Designing a minibinder against a MarR family regulator

The surface covered by this binder was a largely hydrophobic patch, edged with charged side chains, on two helical stretches of a MarR family winged helix-turn-helix transcriptional regulator from Bifidobacterium psychraerophilum. The 65-residue minibinder lay across it using its first two helices. All structures and outcomes here came from a structure prediction model, so real binding may differ.

Target sequence: MEQHHFVRTCAYFTAARYMRSVEMAADRIFAPTGMKPAYSYIMMTLQDSHPMTIRALCEALGYERSTLSRMVHTLAGQQLVTLSTRGRAVLIELGPLSEAFLVKANECLAAFASFTDLALGEDKPRVAAVLNSANQRLREHAE

Starting binder: MPRVTREVQDFLWEVIDEVADSQDPNTLIQTLAEFKEAYKAGATQSESVAVGRAELERIKRERAQ

Here is the predicted structure of the unmutated complex.
């Protein structure tokens, strides 16, 4: 067998390496929120559509239920969301400290967009389009 | 814009570090706006870094006062 080529060709490895690289930038740019970037994206999704069930939020963001539930409880502990129950569903609403957090999160998002616009240039929309299309195909097959 | 040079990449990462240190994401937005404006006006990438760096240093001086 010849030399392995997965560094350049494997769908898993190339995506994972890209994620680690972009995450290094996101971690620094979103640092002003005091939380990892994922929390900003959860909160901004809720800003656009609240209240949401945990199930709806999982579907919107592509998280496993246990992972998202843990993050939502962390947000609740920081008063960024409030949780209520309606029947068997858990509803997530914006909490009393959410407004100030969201102002900062949206500033960080704009800064991150400005960074990636330059760093990736014309590749930025191409990478996003390919990842969206590939993720949709993978999710459709699994469901 | 053509693929950014290593000099531009190093500068971008420097600006990100300043955002993290100052806790001010607008530092990055303002700095890169000056870079982009210079490049659009005909500056080379290297000349645009110099313009962006001047803005970064201006922001840092104002913050120190």
């Amino acid at each position: 067998m010849e030399q392995h080529h997965f560094v350049r060709t494997c769908a898993y490895f190339t995506a994972a390496r890209y994620m680690r690289s972009v995450e290094m930038a996101a971690d620094r740019i979103f640092a002003p929120t005091g939380m990892k970037p994922a929390y900003s994206y959860i909160m901004m999704t809720l800003q656009d559509s609240h209240p949401m069930t945990i199930r709806a939020l999982c579907e919107a963001l592509g998280y496993e239920r246990s992972t998202l539930s843990r993050m939502v409880h962390t947000l609740a502990g920081q008063q960024l969301v409030t949780l209520s129950t309606r029947g068997r569903a858990v509803l997530i609403e914006l909490g009393p400290l959410s407004e100030a957090f969201l102002v900062k999160a949206n500033e960080c998002l704009a800064a991150f967009a400005s960074f990636t616009d330059l760093a990736l240039g014309e590749d930025k929309p191409r990478v996003a389009a390919v990842l969206n299309s590939a993720n949709q195909r993978l999710r459709e097959h699994a469901e | 814009m053509p693929r950014v040079t290593r000099e531009v990449q190093d500068f971008l990462w420097e600006v990100i570090d300043e955002v993290a240190d100052s806790q001010d994401p607008n530092t990055l937005i303002q700095t890169l706006a000056e870079f982009k404006e210079a490049y659009k006006a005909g500056a080379t990438q290297s000349e645009s870094v110099a313009v962006g760096r001047a803005e970064l240093e201006r922001i840092k001086r104002e913050r120190a006062q």

In binder helix 1, L12, W13 and I16 gathered around target F115, and D17 formed a salt bridge with target R28. Helix 2 ran from P25, beside target P32 and C108, to L32 and F35, beside target L118. Each mutant was made from and compared with the template, meaning the best design so far.

The first mutant combined L12A in helix 1 with L28E, L32P and F35Y in helix 2, and was a far poorer predicted binder. The original residues had covered much of the hydrophobic patch, including target F115 and L118. The model could not place the mutant reliably. Lost nonpolar surface, a buried charge and a proline within a helix were all plausible causes, but this mutant could not separate them.

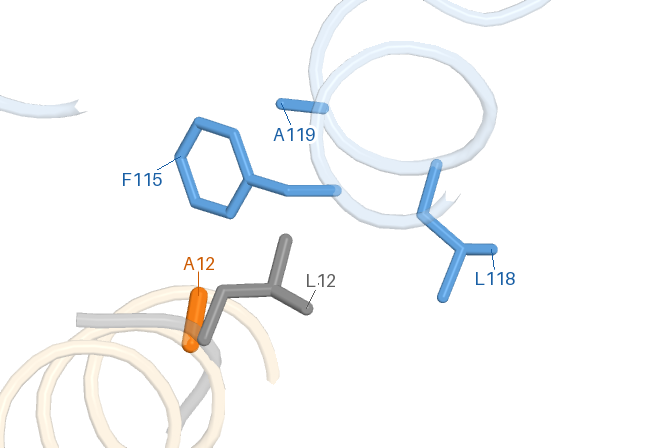
L12A laid onto the earlier design's pose, with the old side chain in gray, the new one in orange, and target F115, L118 and A119 in blue. Each close-up shows one of several predicted models, with close polar atoms joined by dashes; the discussion ignores those that don't recur across predictions.

L28E alone made binding far less likely, by the model. The leucine had rested against target I29, A111 and F115, whereas the glutamate ended up in a different pose, touching target A89 and V90 and hydrogen bonding to the V90 backbone. A carboxylate is costly to bury among nonpolar groups, which probably made the original arrangement unfavorable.

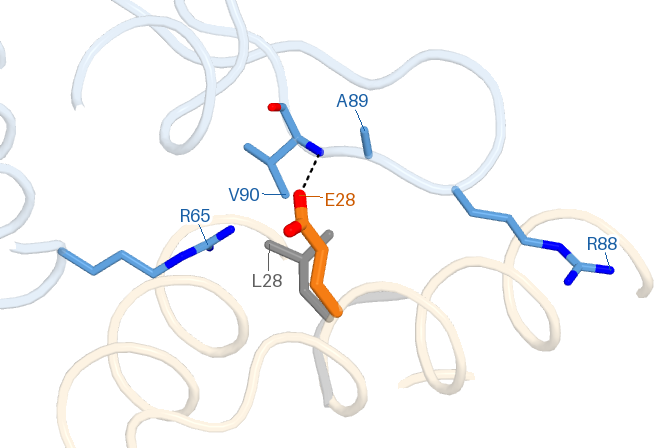
L28E with target R65, R88, A89 and V90, the old binder laid onto the new pose.

I16M, in helix 1, left predicted binding about the same, and the template was kept. Methionine met target A25, R28, I29 and F115 just as isoleucine had, although binder W13 lost its contact with target F115. A flexible hydrophobic side chain of similar size seemed an acceptable stand-in.

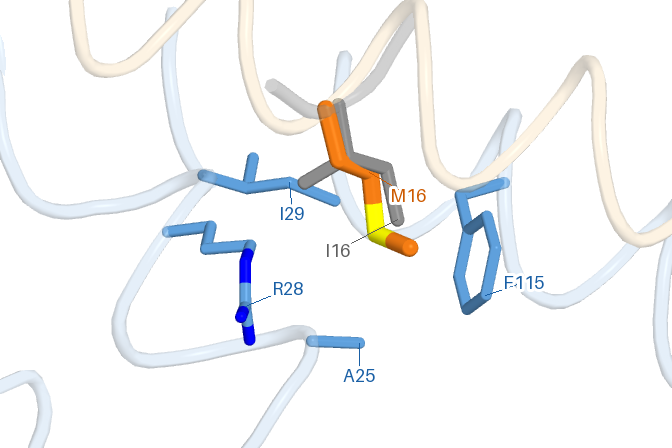
I16M with target A25, R28, I29 and F115.

L12K gave a far poorer predicted binder. Lysine still reached the leucine's partners, target F115, L118 and A119, and binder V8 even gained a contact with target L118. The contacts alone therefore did not explain the drop. The likely cost was placing a charged group in greasy surroundings with nothing to pair with.

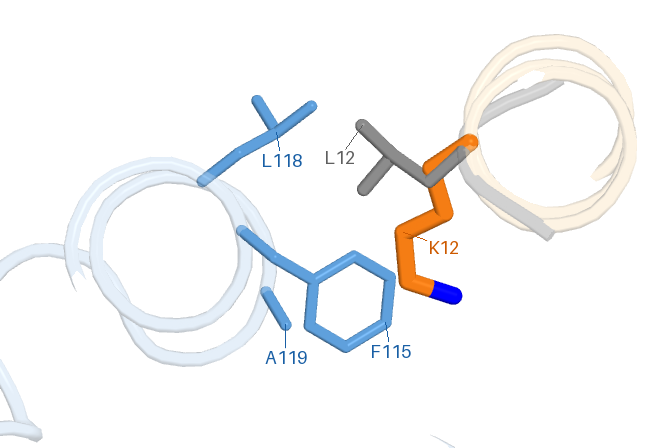
L12K with target F115, L118 and A119.

With I16W and V19W in helix 1 and P25Q and I29F in helix 2, the design was far less likely to bind, by the model. Binder I16 had sat against target I29 and F115, V19 and P25 against target P32, and binder I29 against target A110 and A111. No dependable pose emerged. Three new aromatic side chains may have overfilled a close-fitting interface, though no single substitution could be blamed.

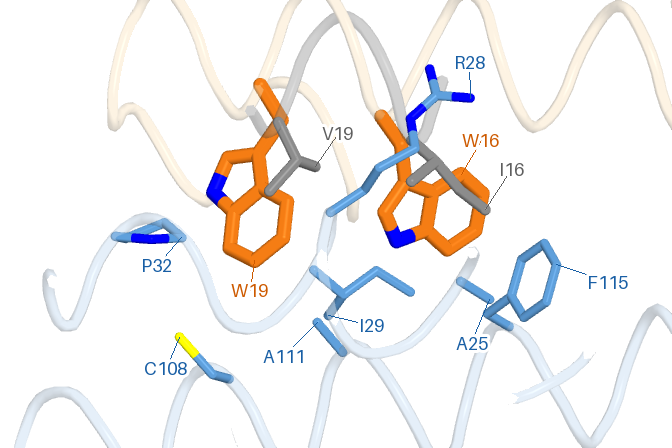
I16W and V19W with target A25, R28, I29, P32, C108, A111 and F115.

F35W, in helix 2, was neither a better nor a poorer predicted binder and was not carried forward. Either ring leaned on target L118. Elsewhere, binder V4 gained contact with target L118 while binder L28 lost contact with target F115. The position apparently had room for a larger aromatic without profiting from it.

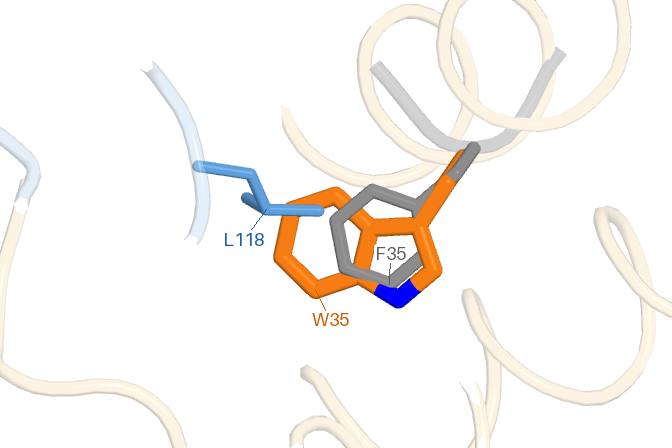
F35W with target L118.

I16Y produced a far poorer predicted binder. Isoleucine had fitted among target A25, R28, I29 and F115, but with tyrosine the model found no trustworthy placement. Since methionine had been tolerated, the trouble was probably the rigid, bulky ring, or its hydroxyl, in a confined space.

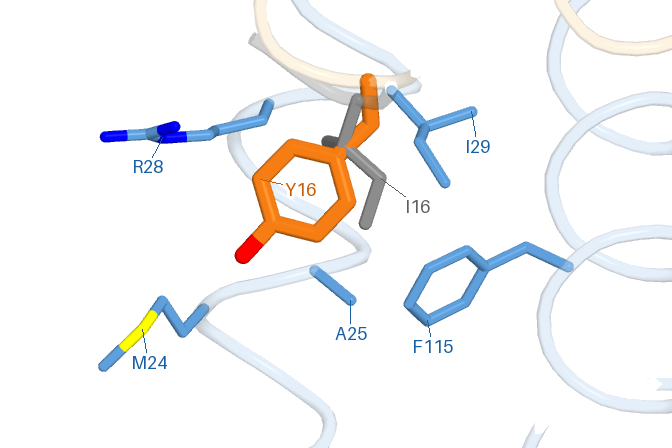
I16Y with target M24, A25, R28, I29 and F115.

The combination of L12V, Q23M, P25K and K36S was far less likely to bind, by the model. In the template, L12 had touched target F115, L118 and A119, the loop residue Q23 had touched target P32, and P25 had nestled among target P32, K104, E107 and C108. Binder K36 had only grazed the target. The mutant's pose was too uncertain to read contacts from. Shortening residue 12 or putting a lysine near target K104 could have hurt, but neither was tested alone.

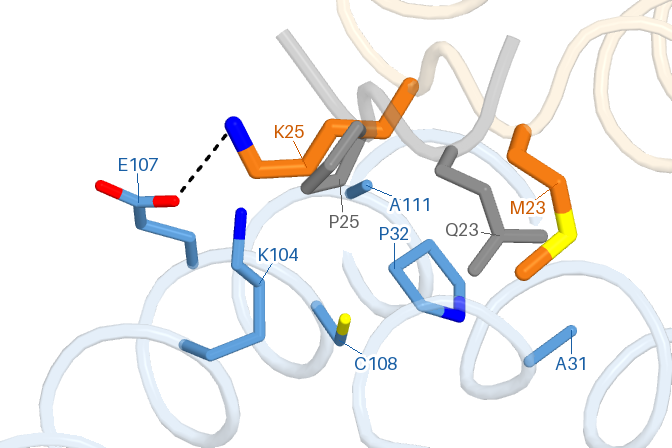
P25K and Q23M with target A31, P32, K104, E107, C108 and A111.

V4I, in the binder's N-terminal loop, made a better predicted binder and became the template. Valine had only brushed target L118 and A119, while isoleucine made proper contact with A119. The extra carbon probably closed a small gap at the edge of the hydrophobic patch.

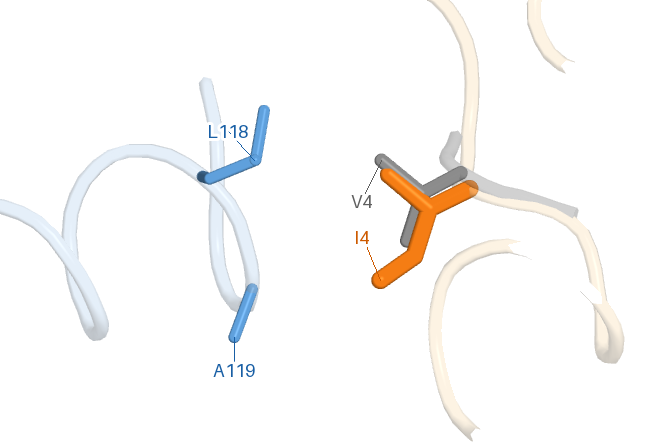
V4I with target L118 and A119.

Adding I16A made binding more likely, by the model, so the template now carried both V4I and I16A. Alanine gave up the contact with target A25 but kept those with target R28, I29 and F115. A smaller side chain may have let helix 1 settle more comfortably, and alanine also favors helices. A tight site would fit the whole series, in which alanine was preferred, isoleucine and methionine were about equal, and aromatics appeared only in far poorer predicted binders.

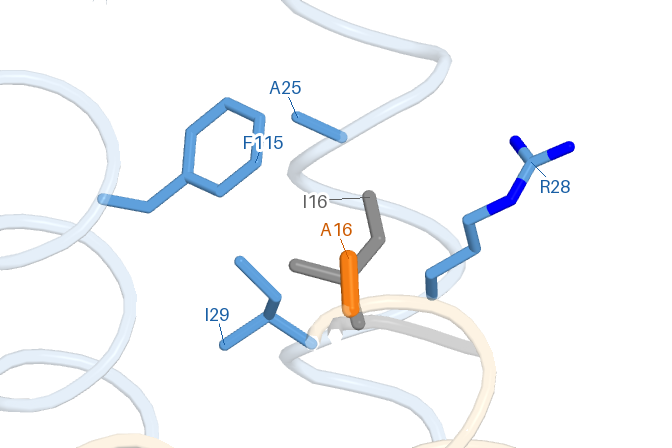
I16A with target A25, R28, I29 and F115.

A mutant joining the reversion A16I to Q23G, N26K and K36R was a poorer predicted binder. Residue 23 traded its contact with target P32 for a backbone hydrogen bond to target K104, and K26 formed a salt bridge with target E107. R36 hydrogen bonded to target S114, as the lysine had, and also to its backbone, but no longer touched target L118. Residue 16 kept the same partners, yet binder W13 lost target R28 and F115, and binder L28 also lost F115. The new polar contacts seemingly did not make up for looser packing. The restored isoleucine was a reasonable suspect, though the other substitutions may have contributed.

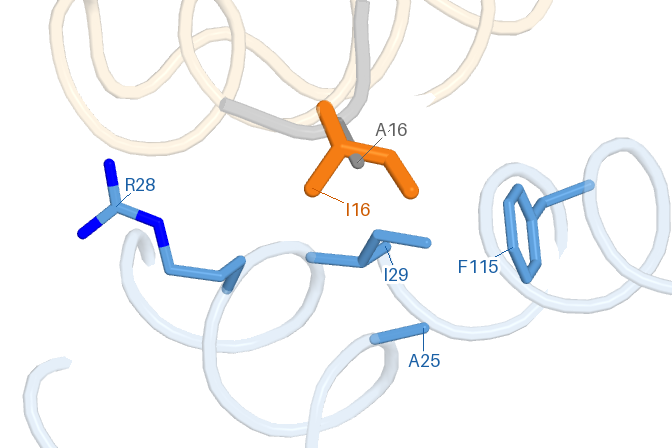
A16I with target A25, R28, I29 and F115.

N26M, near the start of helix 2, made no clear difference to predicted binding and was left out of the template. Asparagine had only skimmed target E107, and methionine found no consistent partner, while binder Q23 lost contact with target P32. This looked like a peripheral position.

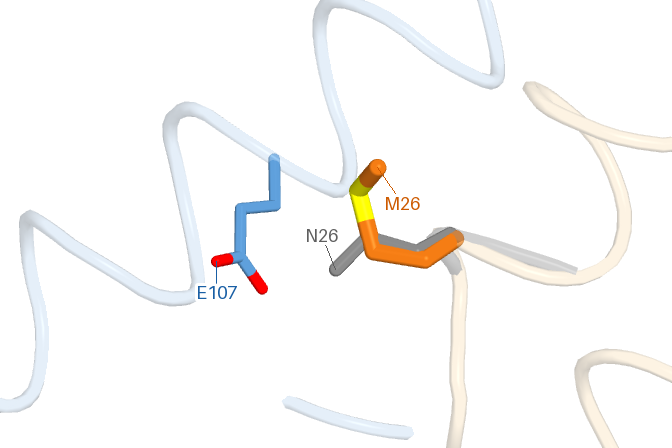
N26M with target E107.

With I29V in helix 2, the binder was about as likely to bind as before, by the model, and the template stayed. Valine kept the contact with target A111 and lost the one with A110, which suggested that isoleucine's extra reach mattered little.

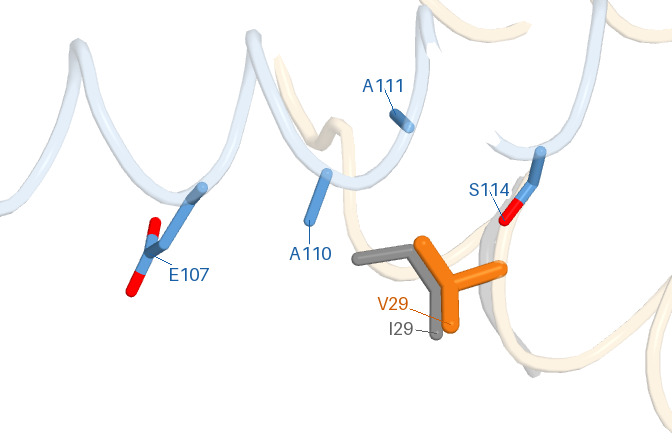
Binder I29V with target E107, A110, A111 and S114.

L32V was an equally good predicted binder and did not replace the template. Leucine had lain against target S114 and L118, which valine hardly reached. Meanwhile binder V8 picked up target L118 and binder L28 picked up target S114, perhaps offsetting the loss.

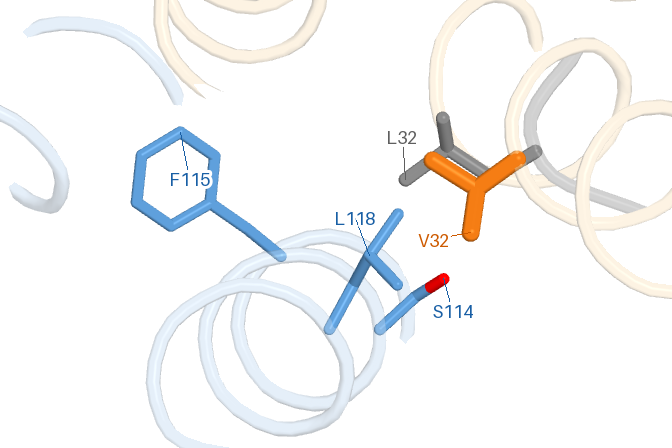
L32V with target S114, F115 and L118.

R3P, in the N-terminal loop, left predicted binding essentially unchanged and was not kept. Neither arginine nor proline made a lasting contact with the target. Binder Q23 again slipped away from target P32 at no evident cost.

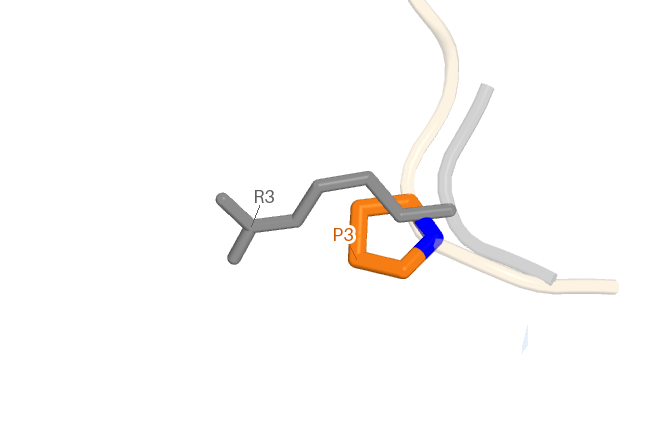
R3P, with no target residue close enough to be drawn.

A20L, in helix 1, gave a comparable predicted binder, so the template stood. Leucine touched target R28 as alanine had and found no new partner, and the contact between binder Q23 and target P32 was lost. There seemed to be space here, but little reward for filling it.

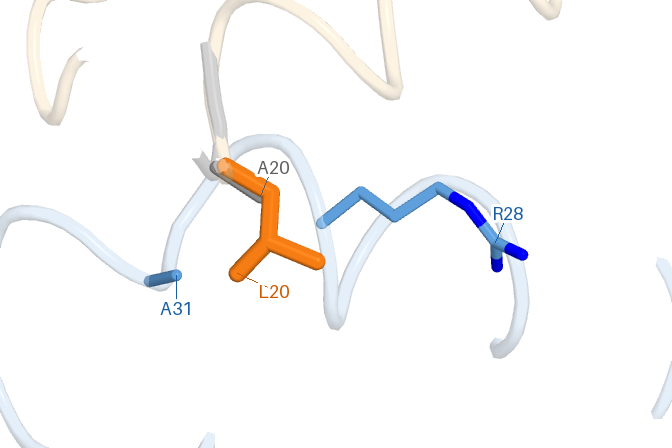
A20L with target R28 and A31.

L32R made the design less likely to bind, by the model. Arginine kept the contact with target S114 but lost L118, and formed no salt bridge with nearby target D117. Binder V8 and L28 gained the same contacts as in the valine mutant, so the difference probably lay in having a long, charged side chain beside target L118.

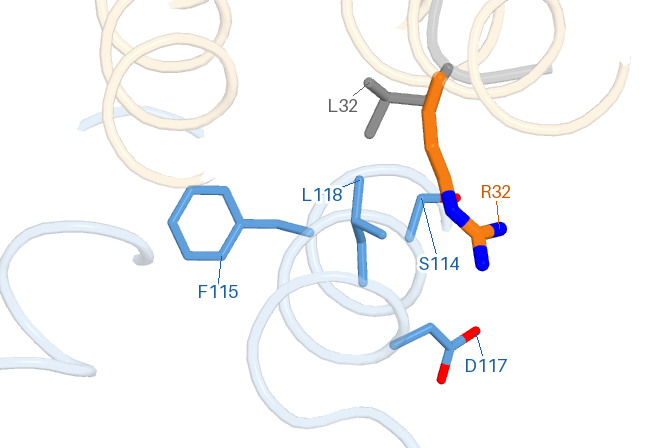
L32R with target S114, F115, D117 and L118.

Together, Q23G, N26M, I29V and L32V gave a better predicted binder, which became the template. G23 exchanged the contact with target P32 for a backbone hydrogen bond to target K104, and M26 now lay against target E107. V29 kept target A110 and A111, and V32 kept target S114 and L118. Binder V8 also gained target L118, and binder K36 formed a salt bridge with target D117. Both valines held contacts that had faded in their single mutants, hinting that helix 2 sat closer. Three of these substitutions had been neutral alone, while Q23G had appeared only in a poorer combination, so the gain could have come from the glycine or from the set acting together.

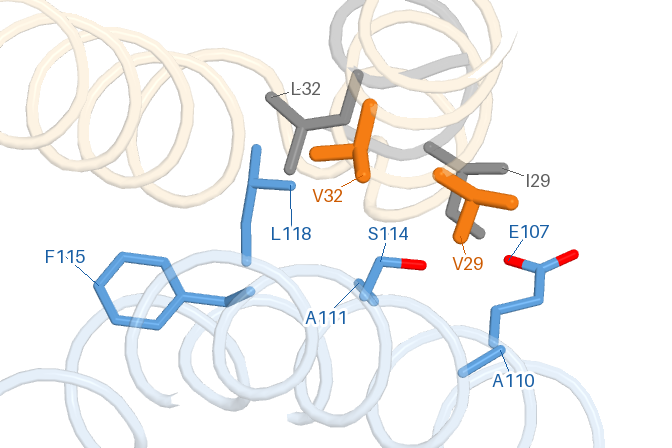
Binder I29V and L32V with target E107, A110, A111, S114, F115 and L118.

That mutant was the best design overall. Carrying V4I, I16A, Q23G, N26M, I29V and L32V, it was a far better predicted binder than the start, with a confidently modelled interface.

Final binder: MPRITREVQDFLWEVADEVADSGDPMTLVQTVAEFKEAYKAGATQSESVAVGRAELERIKRERAQ

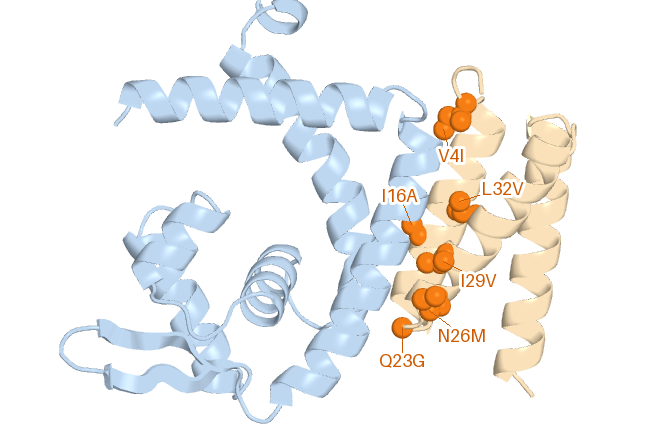
The whole final complex, with the target in pale blue, the binder in pale orange and the side chains that differ from the start as orange spheres.

For this target, the predictions favored a close hydrophobic fit over target I29, A111, F115, L118 and A119. Binder L12 and L28 were the clearest positions needing nonpolar side chains. They were supported by W13, an aromatic at 35, and isoleucine at 4, where slightly more reach helped. Position 16 did best with alanine, and valine sufficed at 29 and 32. Around that core, binder D17 paired with target R28, binder K36 with target D117, and the G23 backbone with target K104, while binder P25 sat against target P32 and C108. The individual worth of those contacts, like that of W13, was not isolated, and glycine at 23 and methionine at 26 were favored only as part of a combination.

The predictions disfavored charged side chains at binder positions 12, 28 and 32 and a bulky ring at 16, whereas the single substitutions at 3, 20, 26 and 35 made little difference. Added salt bridges and hydrogen bonds accompanied better predicted binding only when the packing around target F115 stayed intact.